Researcher: The target is a DUF4890 domain-containing protein from Flavobacterium sp.

Target sequence: MKNSTLFIMVFLATVSTGFAQKATSDQQALALTEKMQTQIKFNDDTKAKVYAINLDFIVKTQQLRDSDAGKAQKFKSLKSYDDKRATELKKVLTPSEYKLFETFREENREEMKQRYKDRKNE

Starting nanobody: QVQLVESGGGLVQAGGSLRLSCTASGYTSSILSLAWYRQAPGKERELVAAIFIKGVTFYADSVKGRFTISRDNTKNTVSLQMDSLKPEDTAVYYCNAFVSGGGGGSISDFWGQGTQVTVSS

Folding the sequences together gives this model.
């Protein structure tokens, strides 16, 4: 498994709780949204919409993780959900905010990929 | 496919209170959040308060400590208690629902028709 999309989602859960079990979907969405607000500096009106988009994404990825779908299908679906999240964010962020999001999106992917590898003991 | 009906607007003196109510009907199981927005003449529509299905709330800085959003789990109703009202709170208040599409689909907004709040000095 070499795809970074799944790893991005796991990173945010682990950042929120450290040693604990996965945070609830709302806790994960809030942590992600606050990190994004620190990185991108969008206002509080935008924060509410970004939170809604992140919550929807996280709930759907958790449902996919718990499903009986095969690993290849889970990976394809996660990429699709991540792409749709970016599309929704483009509608609520200004062009400059969206450019910052894309910059941090790549950084977040690489960080999550490394954390996932570390947790798998590989 | 969500219908929103607002009520509770009106005329009130500064320092007074109003309670807005919004009832959601239709396909409500995919609602992520219910919110109140307002638009004063000549201004952009702005978020006032939002409440999400798990109870996380967001407030505009201008209303923190004065307004309280709450949800009635049994009636699909969101309410905005507005205390210590100021003339600057005069606006049309709109109920909003933020609704998830199935299968990783798009998020959609639904809006009520609005209710006027007027705060006299």
């Amino acid at each position: 498994m070499k795809n970074s999309t799944l790893f991005i989602m796991v990173f945010l859960a682990t950042v929120s709780t450290g040693f604990a079990q996965k945070a609830t979907s709302d806790q994960q969405a809030l942590a992600l949204t606050e990190k994004m607000q620190t990185q991108i500096k969008f206002n509080d009106d935008t924060k509410a919409k970004v939170y809604a988009i992140n919550l929807d994404f996280i709930v759907k990825t958790q449902q996919l993780r718990d499903s009986d779908a095969g690993k290849a299908q889970k990976f394809k679906s996660l990429k699709s959900y991540d792409d749709k999240r970016a599309t929704e964010l483009k509608k609520v962020l200004t062009p400059s905010e969206y450019k910052l999001f894309e910059t941090f999106r790549e950084e977040n992917r690489e960080e999550m990929k490394q954390r996932y590898k570390d947790r798998k003991n590989e | 496919q969500v219908q929103l009906v607002e009520s509770g607007g009106g005329l009130v003196q500064a320092g007074g209170s109003l309670r807005l109510s919004c009832t959601a009907s239709g396909y409500t199981s995919s609602i992520l959040s219910l919110a109140w927005y307002r638009q004063a003449p000549g201004k952009e529509r702005e978020l006032v308060a939002a409440i999400f299905i798990k109870g996380v709330t967001f407030y505009a800085d201008s209303v923190k400590g004065r307004f309280t959003i709450s949800r009635d789990n049994t009636k699909n109703t969101v309410s905005l208690q507005m205390d210590s009202l100021k003339p600057e709170d005069t606006a049309v208040y709109y109920c909003n629902a933020f609704v998830s599409g199935g299968g990783g689909g798009s998020i959609s907004d639904f809006w009520g028709q609005g209710t006027q709040v007027t705060v006299s000095s």

Modeller: All structures and binding effects here are computed, so experiments might show otherwise.

Researcher: Numbering each chain sequentially, the first round makes F52→M and F58→D in the nanobody's CDR2. F52 touches target Y51 and A52, while F58 touches target L30, K47, A48 and Y51.

Modeller: The pair is predicted to impair binding severely, leaving no reliable placement. Burying a charge on this largely nonpolar patch may contribute.

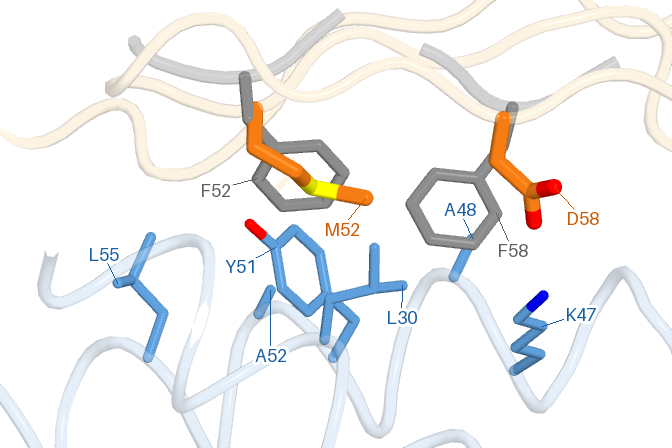
F52→M and F58→D near target A48, Y51 and A52, with old side chains gray, new ones orange and target residues blue. Dashes in these pictures mark polar contacts in a single prediction; the text counts only contacts that most of the models share.

Researcher: What about F52→T with V56→L? V56 rests against target D26 and Y51.

Modeller: They are predicted to impair binding. The docking is again uncertain, so contacts offer no explanation.

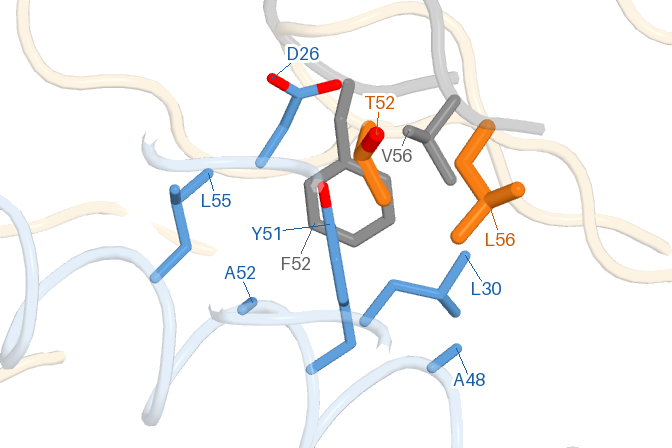
F52→T and V56→L near target D26, Y51 and A52.

Researcher: And F58→M with G104→L? That CDR3 glycine only grazes target K60, Y81 and K84.

Modeller: Together they are predicted to improve binding greatly, and become the running best. M58 keeps target A48 and Y51, while L104 lies against target S80, Y81 and K84. Leucine plausibly fills empty space, though either substitution could be responsible.

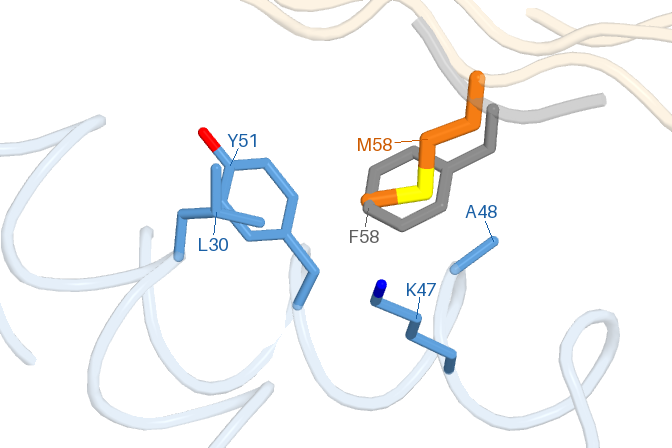
F58→M beside target L30, K47, A48 and Y51.

Researcher: Next come L32→P and S106→G. L32, in CDR1, touches target A52 and D56, and S106 skims target E88 and K91.

Modeller: These are predicted to impair binding. P32 has no lasting contact, while G106 still skims the same residues. Losing the leucine's packing may be the cost.

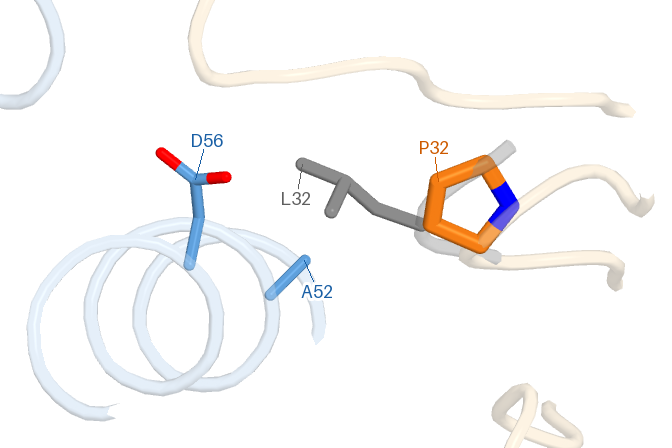
L32→P beside target A52 and D56.

Researcher: How does G105→L fare? The glycine's backbone hydrogen-bonds to target K84.

Modeller: It is predicted to impair binding sharply. That bond disappears, as does the one from nanobody G103 to K84. Leucine probably disturbs the loop shape that presents these backbone groups.

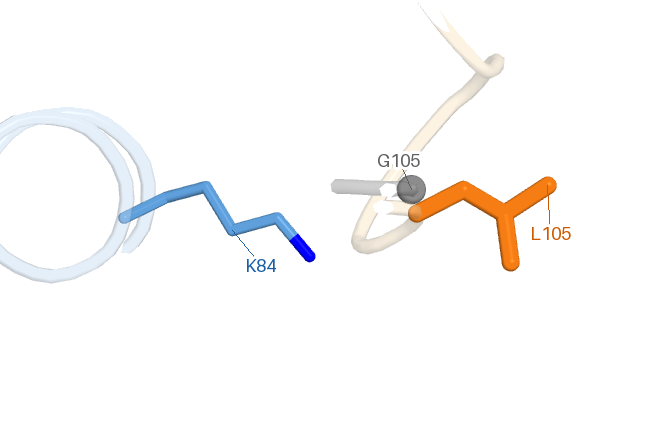
G105→L beside target K84.

Researcher: Suppose L104→G joins I107→V. L104 covers target S80, Y81 and K84, and I107 meets target I53, D56 and E88, with a backbone bond to E88.

Modeller: The combination is predicted to impair binding greatly. G104 makes only glancing contact, and V107 keeps just I53. Both side chains shrink, which likely loosens the loop's fit.

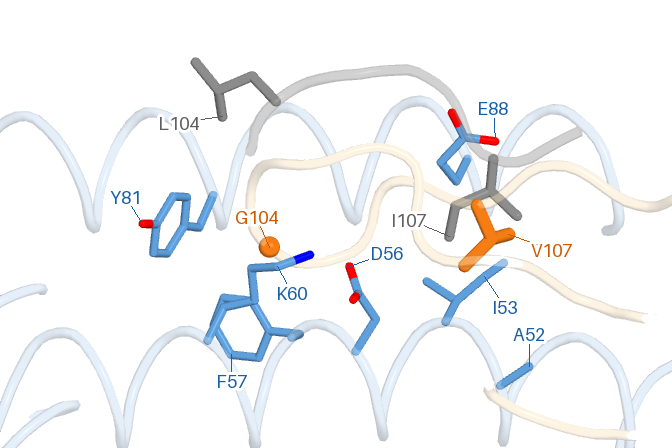
L104→G and I107→V near target I53, Y81 and E88.

Researcher: What does V56→T do, where valine rests on target D26 and Y51?

Modeller: It is predicted to improve binding and joins the running best. T56 still leans on Y51 and now hydrogen-bonds to both residues. Threonine is about valine's size, so its hydroxyl probably satisfies these polar neighbours without crowding them.

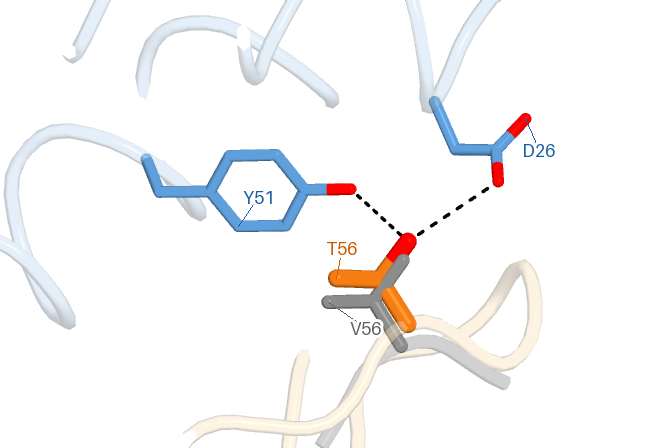
V56→T beside target D26 and Y51.

Researcher: Now F52→L with D109→S? F52 spans target A48, Y51 and A52, and D109 forms a salt bridge with target K49.

Modeller: This round is predicted to impair binding. L52 reaches only Y51, and S109 loses the bridge. Either loss could explain it.

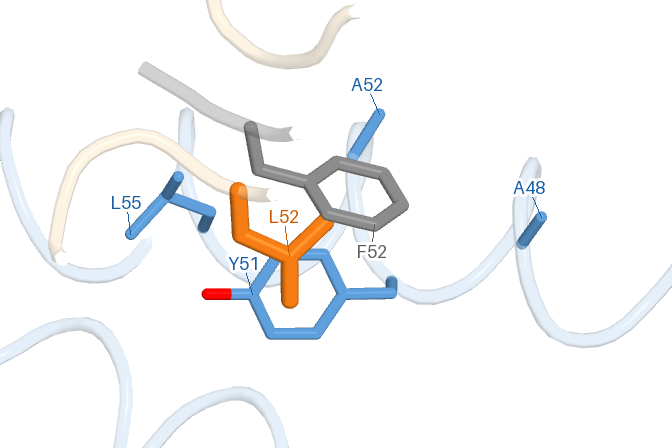
F52→L beside target A48, Y51 and A52.

Researcher: Consider S100→L and L104→I. S100 brushes target D56, K60 and K84, while L104 sits on target S80, Y81 and K84.

Modeller: They are predicted to impair binding. L100 gains target E88, but I104 holds no consistent contact. Branching next to the backbone may suit position 104 poorly.

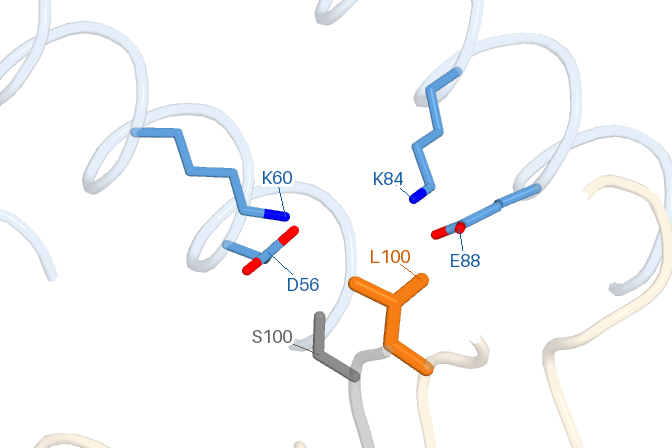
S100→L near target D56, K60, K84 and E88.

Researcher: And L104→S with S106→V, where S106 lightly touches target E88 and K91?

Modeller: That is predicted to impair binding heavily. S104 merely grazes target K84, V106 stays peripheral, and the nanobody loses its G105 backbone bond and D109 salt bridge. Serine seems too small to replace leucine's packing.

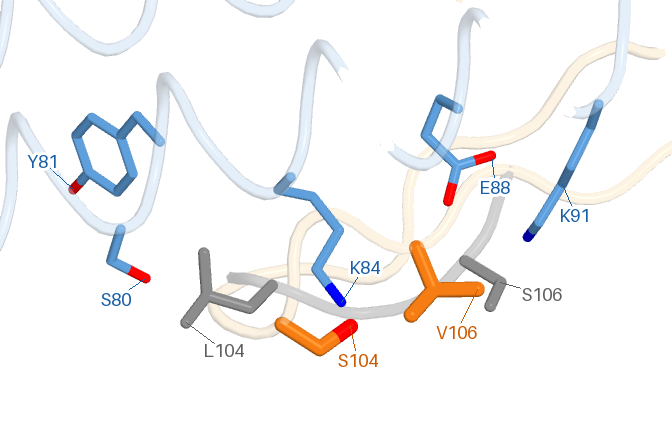
L104→S and S106→V near target Y81, K84 and E88.

Researcher: What about T56→R with L104→Y? T56 hydrogen-bonds to target D26 and Y51, and L104 contacts target S80, Y81 and K84.

Modeller: The pair is predicted to improve binding, so both enter the running best. R56 forms a salt bridge with D26 and lies along target L30 and Y51. Y104 spreads across target D56, F57, K60, Y81 and K84. Charge pairing and a ring among aromatic and lysine side chains may both help, but their shares are unresolved.

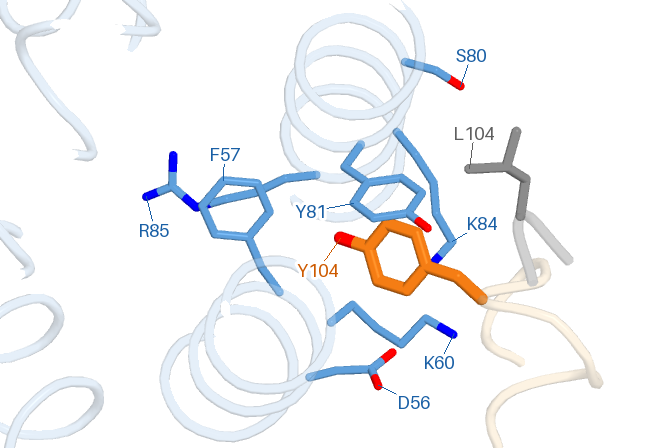
L104→Y among target D56, F57, K60, Y81 and K84.

Researcher: Then Y104→W with G105→E? The tyrosine covers that broad patch, and G105's backbone bonds to target K84.

Modeller: These are predicted to impair binding. E105 keeps the bond and W104 adds its own, but tryptophan nestles only against target Y81. The larger ring may not fit where tyrosine does.

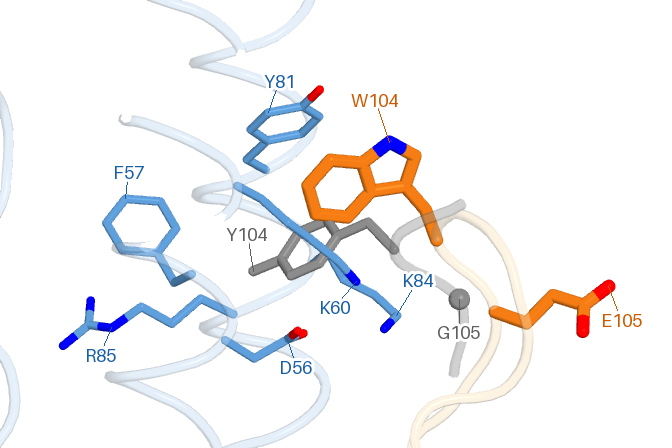
Y104→W and G105→E near target F57, Y81 and K84.

Researcher: How about R56→Y and N96→D? R56 pairs with target D26, while N96 has no regular partner on the target.

Modeller: They are predicted to impair binding markedly. Y56 retains target L30 and Y51 but loses the salt bridge, a likely cost. D96 stays out of contact, though it could act indirectly.

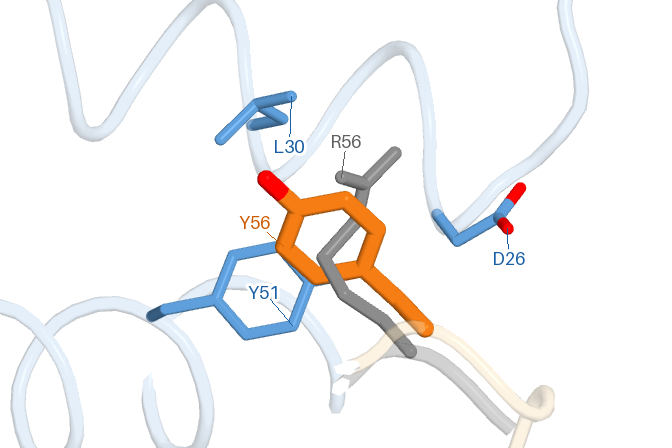
R56→Y beside target D26, L30 and Y51.

Researcher: Take F52→W alone, where phenylalanine lies across target A48, Y51 and A52.

Modeller: It is predicted to impair binding severely. W52 keeps those contacts and even hydrogen-bonds to A48's backbone, but nanobody M58 loses A48 and Y51. The extra bulk probably displaces this neighbour.

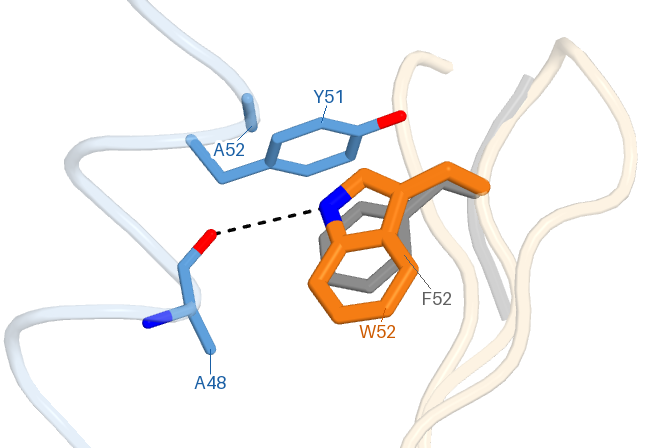
F52→W beside target A48, Y51 and A52.

Researcher: And F52→M on that same patch, with Y104→L, where tyrosine reaches target D56, F57, K60, Y81 and K84?

Modeller: Together they are predicted to impair binding greatly. M52 loses target A52, and L104 touches only target S80 and Y81. Both rings appear to cover surface that these aliphatic chains miss.

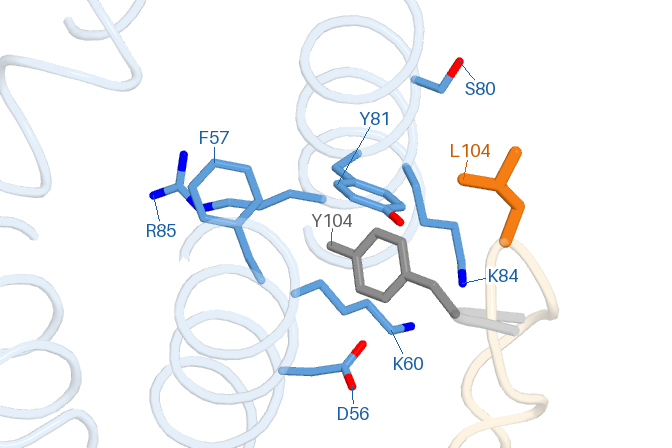
Y104→L near target F57, K60, S80 and Y81.

Researcher: What of I53→L with R56→S? I53 is marginally in contact with target L55, and R56 meets target D26, L30 and Y51.

Modeller: This is predicted to impair binding. L53 remains marginal. S56 touches D26 and hydrogen-bonds to Y51, which apparently cannot replace arginine's charge and reach.

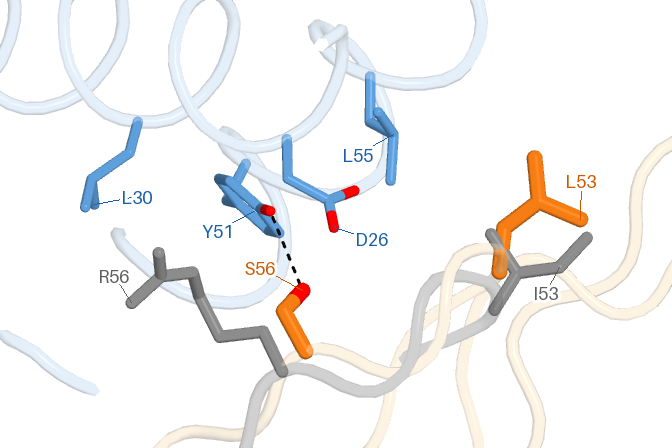
I53→L and R56→S near target D26, Y51 and L55.

Researcher: Does F98→Y matter? The ring sits against target K49, A52 and I53.

Modeller: It is predicted to leave binding about the same, so the running best keeps F98. Y98 meets the same residues, suggesting that the hydroxyl adds little.

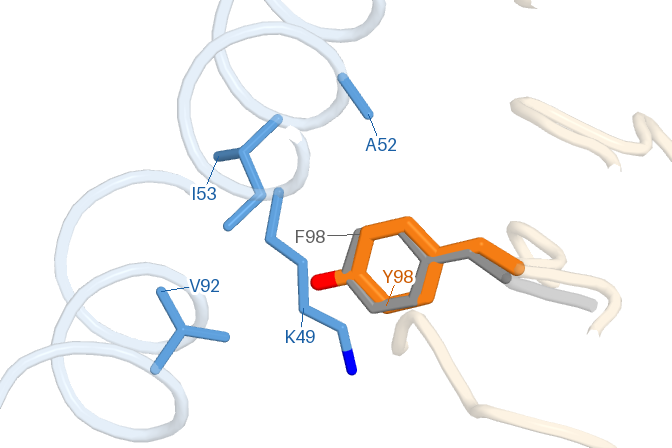
F98→Y beside target K49, A52 and I53.

Researcher: And S106→P with D109→P? S106 skims target K84, E88 and K91, and D109 pairs with target K49.

Modeller: They are predicted to impair binding drastically, with no dependable docked structure. The prolines may distort CDR3, besides removing its salt bridge.

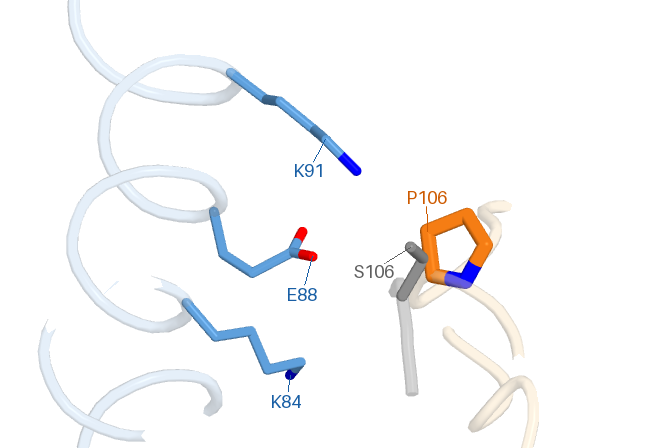
S106→P near target K84, E88 and K91, with the variant laid onto the earlier design's pose.

Researcher: Which design comes out best overall?

Modeller: The one carrying V56→R, F58→M and G104→Y. It has a confidently modelled interface and is predicted to bind far better than the start.

Final nanobody: QVQLVESGGGLVQAGGSLRLSCTASGYTSSILSLAWYRQAPGKERELVAAIFIKGRTMYADSVKGRFTISRDNTKNTVSLQMDSLKPEDTAVYYCNAFVSGGGYGSISDFWGQGTQVTVSS

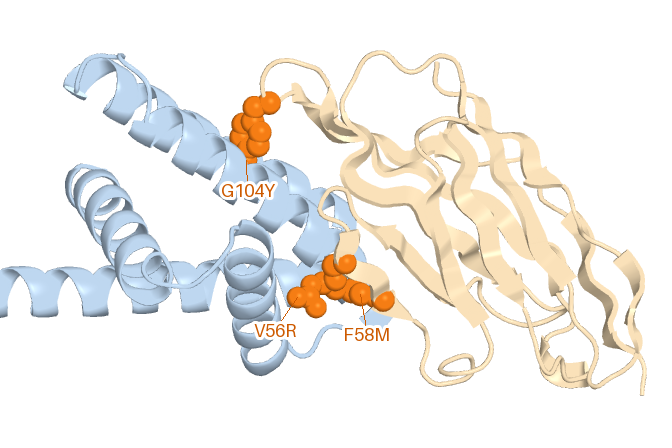
The final complex, with the target pale blue, the nanobody pale orange and side chains differing from the start as orange spheres.

Researcher: So what does this target want from a binder?

Modeller: In CDR2, the predictions favor phenylalanine at 52 and methionine at 58 over the target's helical patch of A48, Y51 and A52. Position 56 wants a polar partner for target D26, with arginine in the best design.

In CDR3, they favor an aromatic ring at 98, tyrosine at 104 against target F57, Y81 and the nearby lysines, and glycine at 105 for its backbone bond to target K84. They also support keeping I107 against target E88 and D109 opposite target K49.

They disfavor tryptophan at 52 and leucine at 105. Smaller residues at 52, small or β-branched residues or tryptophan at 104, and prolines in these loops also look unfavorable, though that evidence comes from paired substitutions.